Target: 2Fe-2S iron-sulfur cluster binding domain-containing protein, from Bacteria

Target sequence: MPTVKFEYGDETFEVTAEIGESVMMAAARNRVPGIDADCGGGCSCATCHVYAPDGAALPAPSDMEKDMLDFADALTDASRLSCQIVVTPSMDGVTYVIPKL

Starting binder sequence: DYEYYFLYRFRRLIRELARRGASEKMIRNYRKILRHFERNGDFRRGRRIFRRIADFARFRYGVRIRVD

In silico complex, binder last:
Amino acid sequence: MPTVKFEYGDETFEVTAEIGESVMMAAARNRVPGIDADCGGGCSCATCHVYAPDGAALPAPSDMEKDMLDFADALTDASRLSCQIVVTPSMDGVTYVIPKL
Amino acid sequence: DYEYYFLYRFRRLIRELARRGASEKMIRNYRKILRHFERNGDFRRGRRIFRRIADFARFRYGVRIRVD
């Protein structure tokens, strides 16, 4: 079970994630602030926006994810929708940054 | 063909989501999307995005808004 980390402002949260769940669901199940659990996994909102770490080796976002990302606040080249990131064993110790605006 | 009619349906969808307790962050993002297509057109892309949001709203909040 990988340990995935989240930064929200000055706070850091560590969660034990399940392989195959989304990073959004791992955060929401553990009550990490700043990520809404409302996303149904269909890229239907931008409320699960996170910054992925350099070299995270994530698959490229789909056209669907890119469409919705266009409307997220504070976009960077690291921006992803965490509902579209599936937890893998290689994510042990990975830190995602949740935008705090 | 009234390609822009989805904008009226999208506005209604956003109002219904707000009444059903969708978060302020979600509502703000959806209004940003609606305003973008009201200003800029590209209604084929707008309808595609709207259909996805409407399917989510039906599944998560029970909102029934026509998508064709």

All structures and changes in binding described here are computational predictions, and none has been confirmed by measurement.

## Variant 1

Q: How does p.Arg45Gln + p.Ile49Val, both in binder helix 3, compare with the starting design?

A: Predicted affinity decreases, so the starting design remains the best design so far. Binder Arg45 forms salt bridges with target Asp67 and Asp70, whereas neutral Gln45 offers only a hydrogen bond to Asp70. Val49 keeps the contact of Ile49 with target Asp67 and adds Met68 and Phe71. Weaker charge pairing may contribute, but this variant cannot separate the mutations.

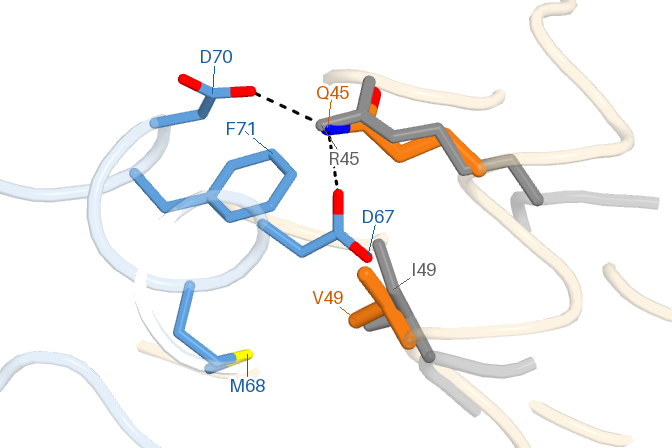
Binder p.Arg45Gln + p.Ile49Val near target Asp67, Met68, Asp70 and Phe71, with old side chains gray, new ones orange and target residues blue. Dashes in these pictures mark polar contacts in a single prediction; the text counts only contacts that most of the models share.

## Variant 2

Q: What does p.Ile49Val do alone?

A: It underperforms in silico and is dropped. Valine, one carbon smaller than isoleucine, still rests against target Asp67. Elsewhere, binder Lys25 loses its hydrogen bond to the target Gly34 backbone and binder Lys32 stops lying against target Phe71, while binder Arg45 and Arg52 gain interactions with Asp67. The smaller side chain may shift how the binder sits.

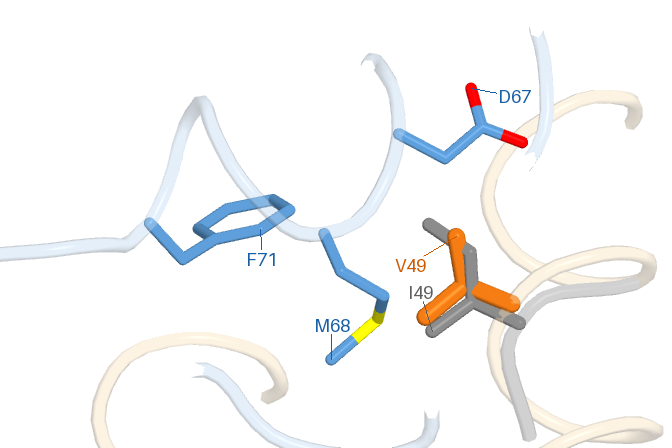
Binder p.Ile49Val beside target Asp67, Met68 and Phe71.

## Variant 3

Q: What follows from p.Arg45Trp + p.Arg60Glu in helix 3?

A: The pair is strongly disfavored by the calculation, and no reliable bound arrangement emerges. Tryptophan cannot reproduce the salt bridges of Arg45 with target Asp67 and Asp70, and glutamate puts a negative charge where Arg60 paired with target Asp38. Either could suit this acidic surface poorly.

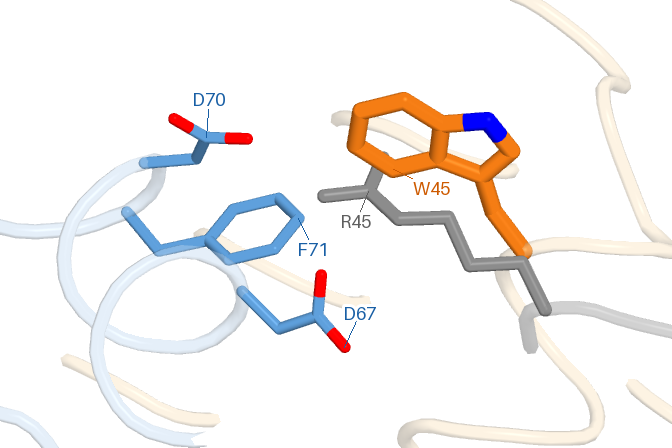
Binder p.Arg45Trp with target Asp67, Asp70 and Phe71.

## Variant 4

Q: How does p.Phe37Leu, in helix 2, fare?

A: Predicted affinity is essentially unchanged, and the mutation is not carried forward. Phe37 touches target Phe71, while Leu37 has no persistent partner on the target. New contacts elsewhere, including binder Arg45 against Phe71 and binder Met26 against target Cys45, may compensate. This particular aromatic contact appears dispensable.

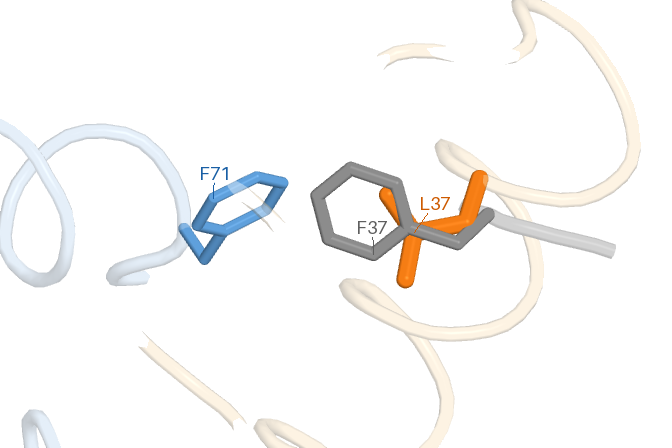
Binder p.Phe37Leu next to target Phe71.

## Variant 5

Q: What is the effect of p.Ile53Lys in helix 3?

A: Predicted affinity decreases sharply. Ile53 lies against target Met68, a nonpolar pairing, and with lysine the binder cannot be placed on the target with any certainty. A charged group is probably costly in this sheltered position, even though the target carries acidic residues elsewhere.

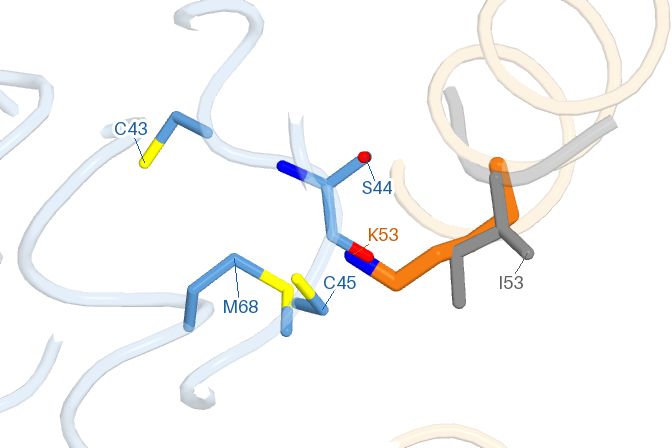
Binder p.Ile53Lys near target Cys43, Ser44, Cys45 and Met68.

## Variant 6

Q: How does the calculation rate p.Met26Glu in helix 2?

A: It is disfavored. Met26 rests against target Asp38, whereas Glu26 only grazes target Thr47. Binder Tyr30 also loses its contact with target Ser44, including a backbone hydrogen bond. Repulsion between the new carboxylate and Asp38 plausibly unsettles the fit along this target loop.

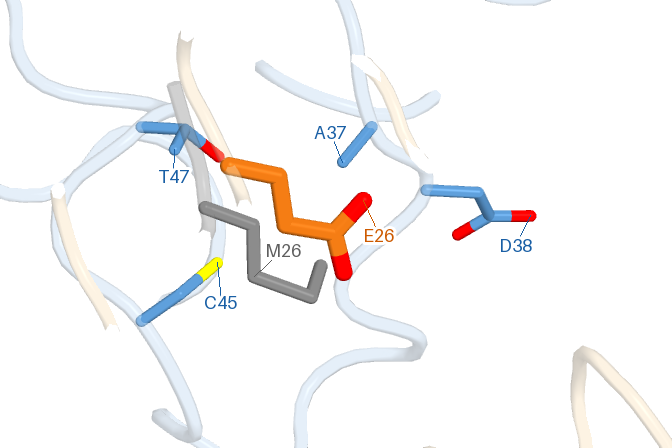
Binder p.Met26Glu with target Ala37, Asp38, Cys45 and Thr47.

## Variant 7

Q: What happens with p.Arg60Ile in helix 3?

A: It performs about the same in silico and is not retained. The salt bridge from Arg60 to target Asp38 disappears, and Ile60 makes no lasting contact in its place. The bridge seems to add little, perhaps because water competes well for charged groups at the edge of an interface.

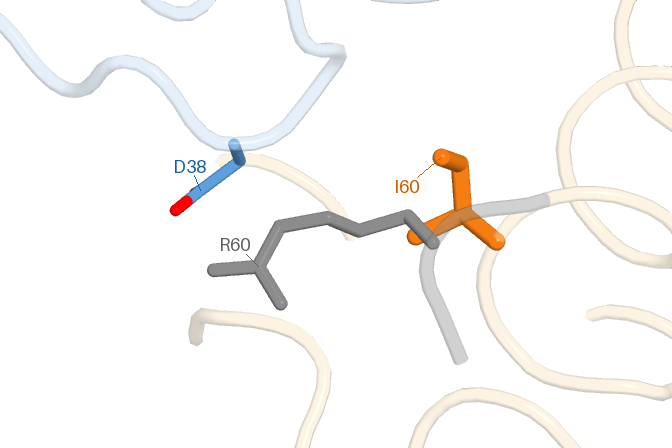
Binder p.Arg60Ile near target Asp38.

## Variant 8

Q: Where does p.Arg52Ile + p.Phe56Leu, both in helix 3, leave the design?

A: It underperforms in silico. Arg52 hydrogen-bonds to the backbones of target Cys43 and Met64; Ile52 touches Ser44 and Met64 but has no side-chain donor. Leu56 keeps the contacts of Phe56 with target Cys39 and Ser44 but loses Asp38. Lost hydrogen bonding, reduced coverage of the loop, or both could be responsible.

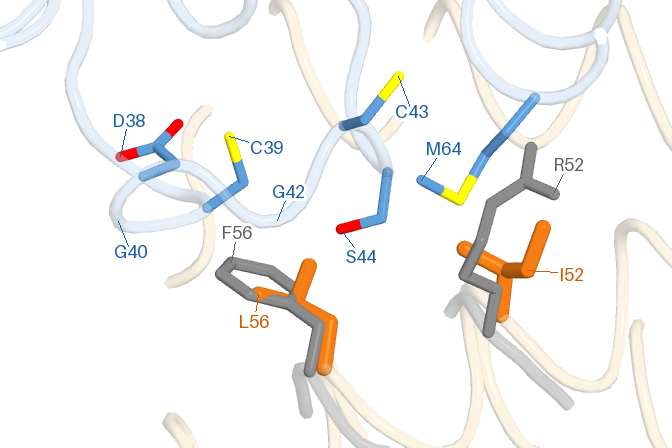
Binder p.Arg52Ile + p.Phe56Leu with target Asp38, Cys39, Cys43, Ser44 and Met64.

## Variant 9

Q: What does p.Lys32Met, in helix 2, do to predicted affinity?

A: There is little change, and Lys32 stays. Methionine preserves the side-chain contact with target Phe71 but gives up the hydrogen bond to its backbone and the salt bridge to target Asp73. New interactions from binder Arg45 and Arg52 to target Asp67 may offset this. A long, flexible neutral side chain seems an adequate substitute.

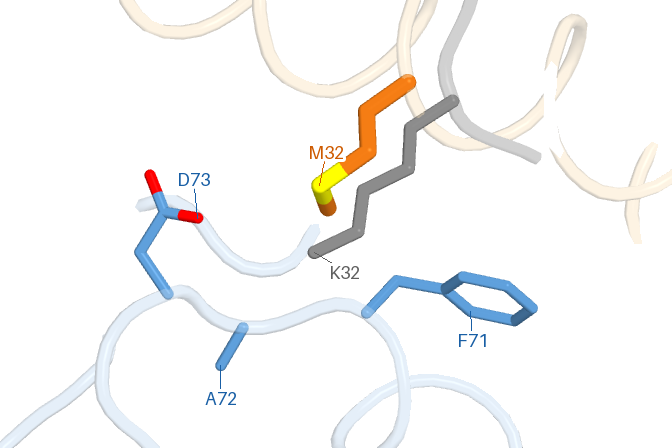
Binder p.Lys32Met beside target Phe71, Ala72 and Asp73.

## Variant 10

Q: How does p.Arg45Asn + p.Ile53Tyr, in helix 3, perform?

A: It underperforms by a wide margin in silico, yielding no trustworthy model of the complex. Asparagine lacks the length and charge that let Arg45 pair with target Asp67 and Asp70. Tyrosine may be too bulky or polar for the place of Ile53 against target Met68. Their separate effects are unknown.

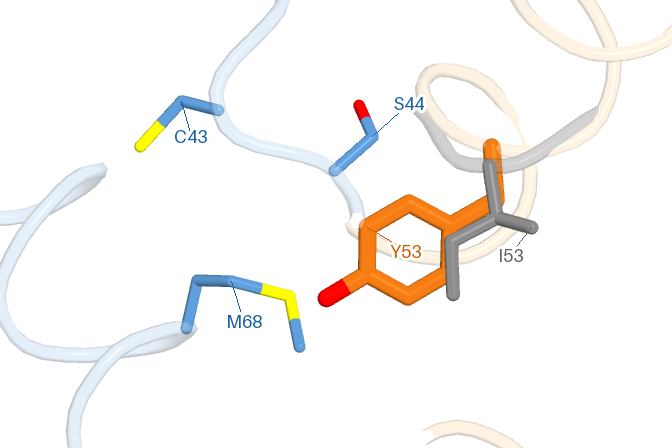
Binder p.Ile53Tyr near target Cys43, Ser44 and Met68.

## Variant 11

Q: What is the result of p.Asn29Phe in helix 2?

A: Predicted affinity increases, and this becomes the best design so far. Asn29 only brushes target Ala46, Thr47 and Phe71, whereas Phe29 nestles against Cys45, Ala46, Met68 and Phe71. The ring likely fills an underused hydrophobic patch between a target loop and helix. Nearby, binder Lys25 trades its hydrogen bonds to the backbones of target Gly34 and Thr47 for a salt bridge with Asp36.

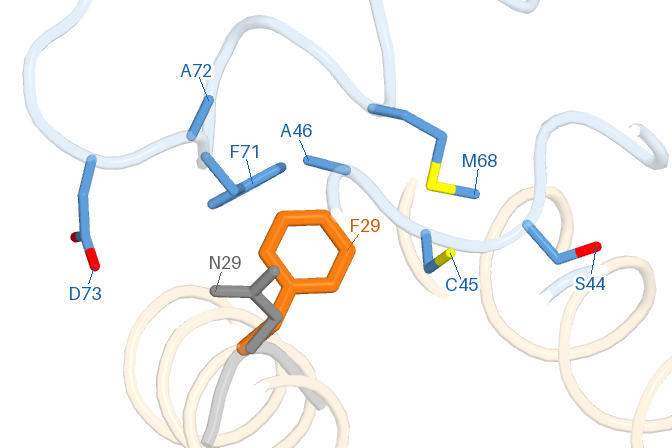
Binder p.Asn29Phe among target Cys45, Ala46, Met68 and Phe71.

## Variant 12

Q: With Phe29 carried forward, how does p.Lys25Phe + p.Phe29Glu in helix 2 compare?

A: Predicted affinity decreases greatly. Phe25 still touches target Thr47 but cannot keep the salt bridge to Asp36. Glu29 abandons the hydrophobic contacts of the ring and brings a negative charge close to target Asp73. Binder Arg52 and Ile53 also lose touch with target Met68. Position 29 is a likely cause, though it is not isolated here.

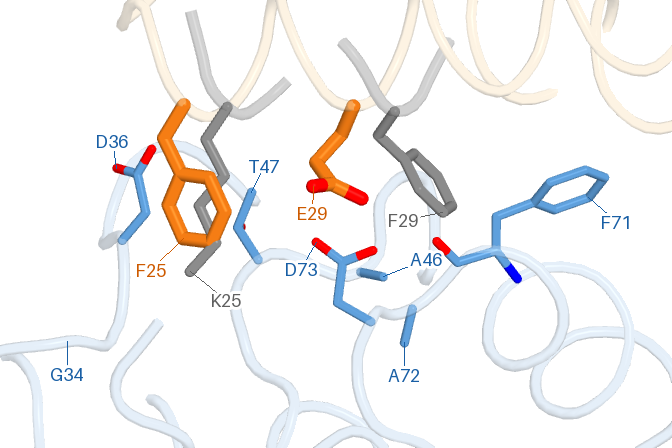
Binder p.Lys25Phe + p.Phe29Glu with target Asp36, Ala46, Thr47, Phe71 and Asp73.

## Variant 13

Q: What does p.Arg45His do in helix 3?

A: It is disfavored by the calculation. Shorter and mostly neutral, histidine replaces the salt bridges to target Asp67 and Asp70 with a hydrogen bond to Asp67. Because this mutation stands alone, it supports the inference that position 45 benefits from a long, positively charged side chain.

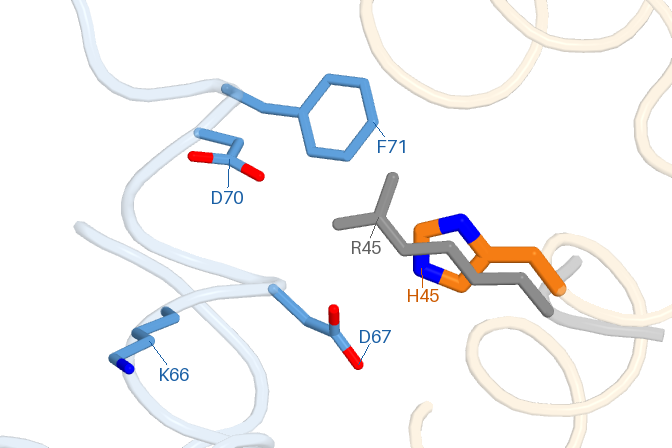
Binder p.Arg45His near target Lys66, Asp67, Asp70 and Phe71.

## Variant 14

Q: How does p.Lys25His fare in helix 2?

A: The calculation is roughly indifferent, and the mutation is not kept. His25 maintains contact with target Thr47 but loses the salt bridge to Asp36. Charge pairing therefore looks less important here than at binder position 45.

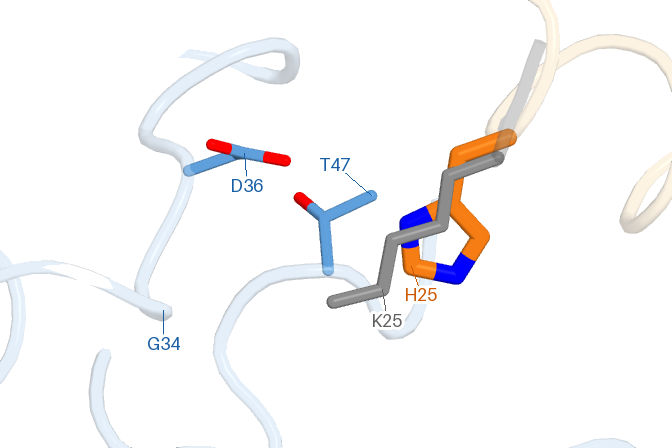
Binder p.Lys25His beside target Gly34, Asp36 and Thr47.

## Variant 15

Q: What comes of p.Ile33Met in helix 2 and p.Arg52His in helix 3, combined as p.Ile33Met + p.Arg52His?

A: Predicted affinity holds about level, so the best design so far stands. Met33 adds target Met68 to the Phe71 contact of Ile33. Arg52 in this background touches target Met64 and Met68 and pairs with Asp67. His52 keeps Met64 but turns to the loop, hydrogen-bonding to Ser44 and the Gly42 and Cys43 backbones. These gains may be balanced by the lost salt bridge and by binder Ile53 leaving Met68.

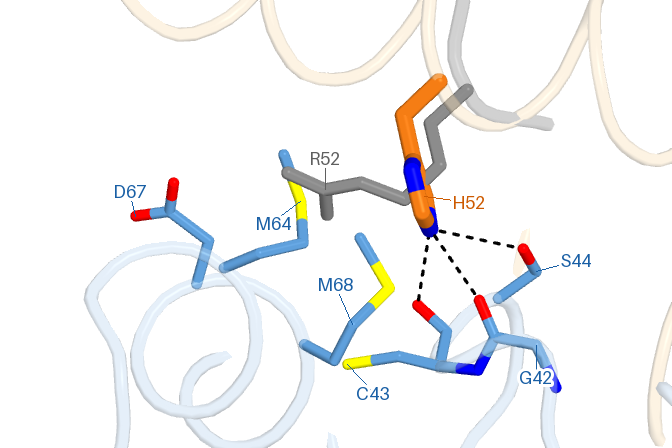
Binder p.Arg52His with target Gly42, Cys43, Ser44, Met64, Asp67 and Met68.

## Variant 16

Q: What comes of p.Lys25Arg + p.Arg52His, in helices 2 and 3 respectively?

A: The pair outperforms in silico and becomes the best design so far. Arg25 retains both the salt bridge to target Asp36 and the contact with Thr47. His52 again exchanges the Asp67 salt bridge for hydrogen bonds to target Gly42, Cys43 and Ser44, while binder Ile49 takes over from Ile53 against target Met68. The compact imidazole appears to suit the loop, but neither mutation is tested alone, so the gain belongs to the pair.

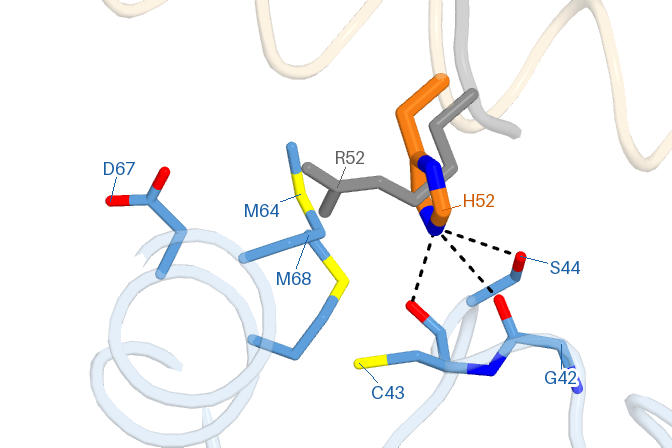
Binder p.Arg52His near target Gly42, Cys43, Ser44, Met64, Asp67 and Met68.

## Variant 17

Q: In the design carrying Arg25, Phe29 and His52, what is the effect of p.Phe29Lys + p.Ile33Tyr in helix 2?

A: The calculation heavily disfavors it. Lys29 still reaches target Ala46 and Phe71 but loses Cys45 and Met68. Tyr33 keeps Phe71 and adds contact with Met68, including a backbone hydrogen bond, while binder His52 loses its hydrogen bond to target Ser44. Lysine probably fills the nonpolar patch poorly, although crowding by tyrosine could also contribute.

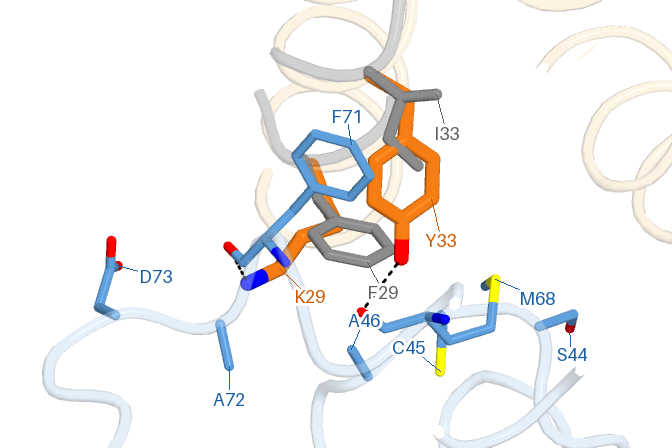
Binder p.Phe29Lys + p.Ile33Tyr among target Ser44, Cys45, Ala46, Met68 and Phe71.

## Variant 18

Q: How does p.Lys32Ile + p.Ile49Val, spanning helices 2 and 3, perform?

A: It underperforms severely in silico. Ile32 loses the hydrogen bond to the target Phe71 backbone and the salt bridge to Asp73 and, unlike methionine earlier, holds no contact at all. Val49 touches target Asp67 and Met68 just as Ile49 does. Valine was already disfavored alone in the starting design, so both mutations may contribute, but the contacts do not fully explain so large a drop.

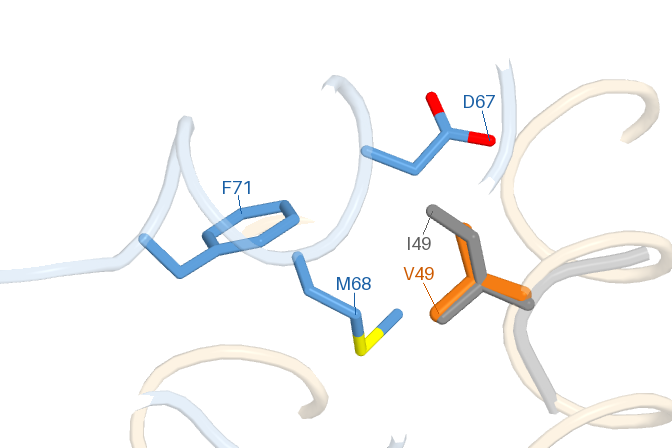
Binder p.Ile49Val beside target Asp67, Met68 and Phe71.

## Variant 19

Q: What does p.Val67Thr do in the loop at the binder's C-terminal end?

A: Predicted affinity stays about the same, and the mutation is not adopted. Neither valine nor the similarly sized threonine engages the target consistently, so the added hydroxyl has no evident role at the interface.

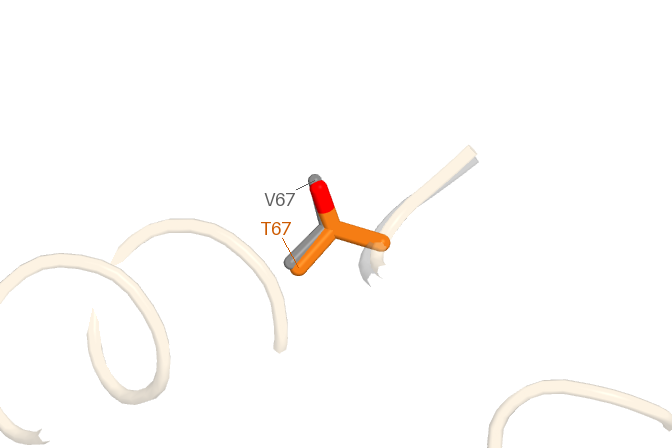
Binder p.Val67Thr, with no target residue close enough to be drawn.

## The overall best design

Variant 16 is the overall best. It carries p.Lys25Arg + p.Asn29Phe + p.Arg52His, far outperforms the starting design in silico, and has a confidently predicted interface.

Final binder sequence: DYEYYFLYRFRRLIRELARRGASERMIRFYRKILRHFERNGDFRRGRRIFRHIADFARFRYGVRIRVD

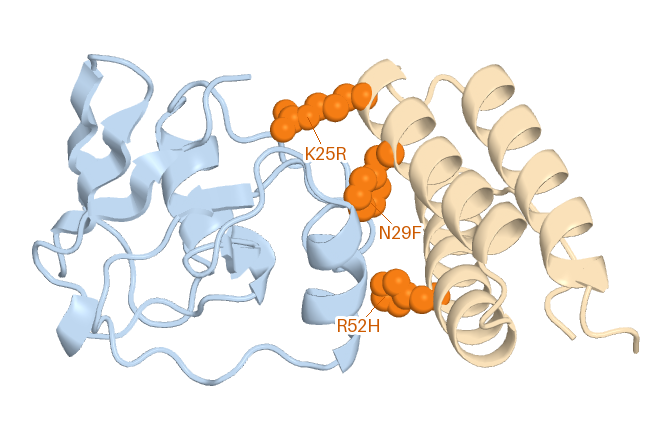
The whole final complex, with the target pale blue, the binder pale orange and the side chains that differ from the start as orange spheres.

## What this target wants from a binder

The predictions favor a hydrophobic center flanked by positive charges. At binder position 29, they favor a large nonpolar ring covering target Cys45, Ala46, Met68 and Phe71, the only improvement traced to a single mutation. Binder Ile33, His36 and Phe37 also surround target Phe71. Isoleucine is preferred over valine at binder position 49 and over lysine at 53, even though Ile53 no longer touches target Met68 in the final model.

Against the acidic target helix, the predictions favor binder Arg45 pairing with Asp67 and Asp70, with binder Arg48 also bridging to Asp67. Along the target loop from Asp36 to Thr47, they favor binder Arg25 and His52 together, alongside the retained Met26, Tyr30 and Phe56. Position 32 accepts long, flexible lysine or methionine, while positions 37, 60 and 67 each tolerate the single substitution tried there.

The changes to avoid, by these predictions, are losing the charge at binder position 45, shrinking 49, and putting glutamate at 26 or lysine at 53. Charged residues at 29, tyrosine at 53 and isoleucine at 32 are also suspect, though each appears only alongside another mutation.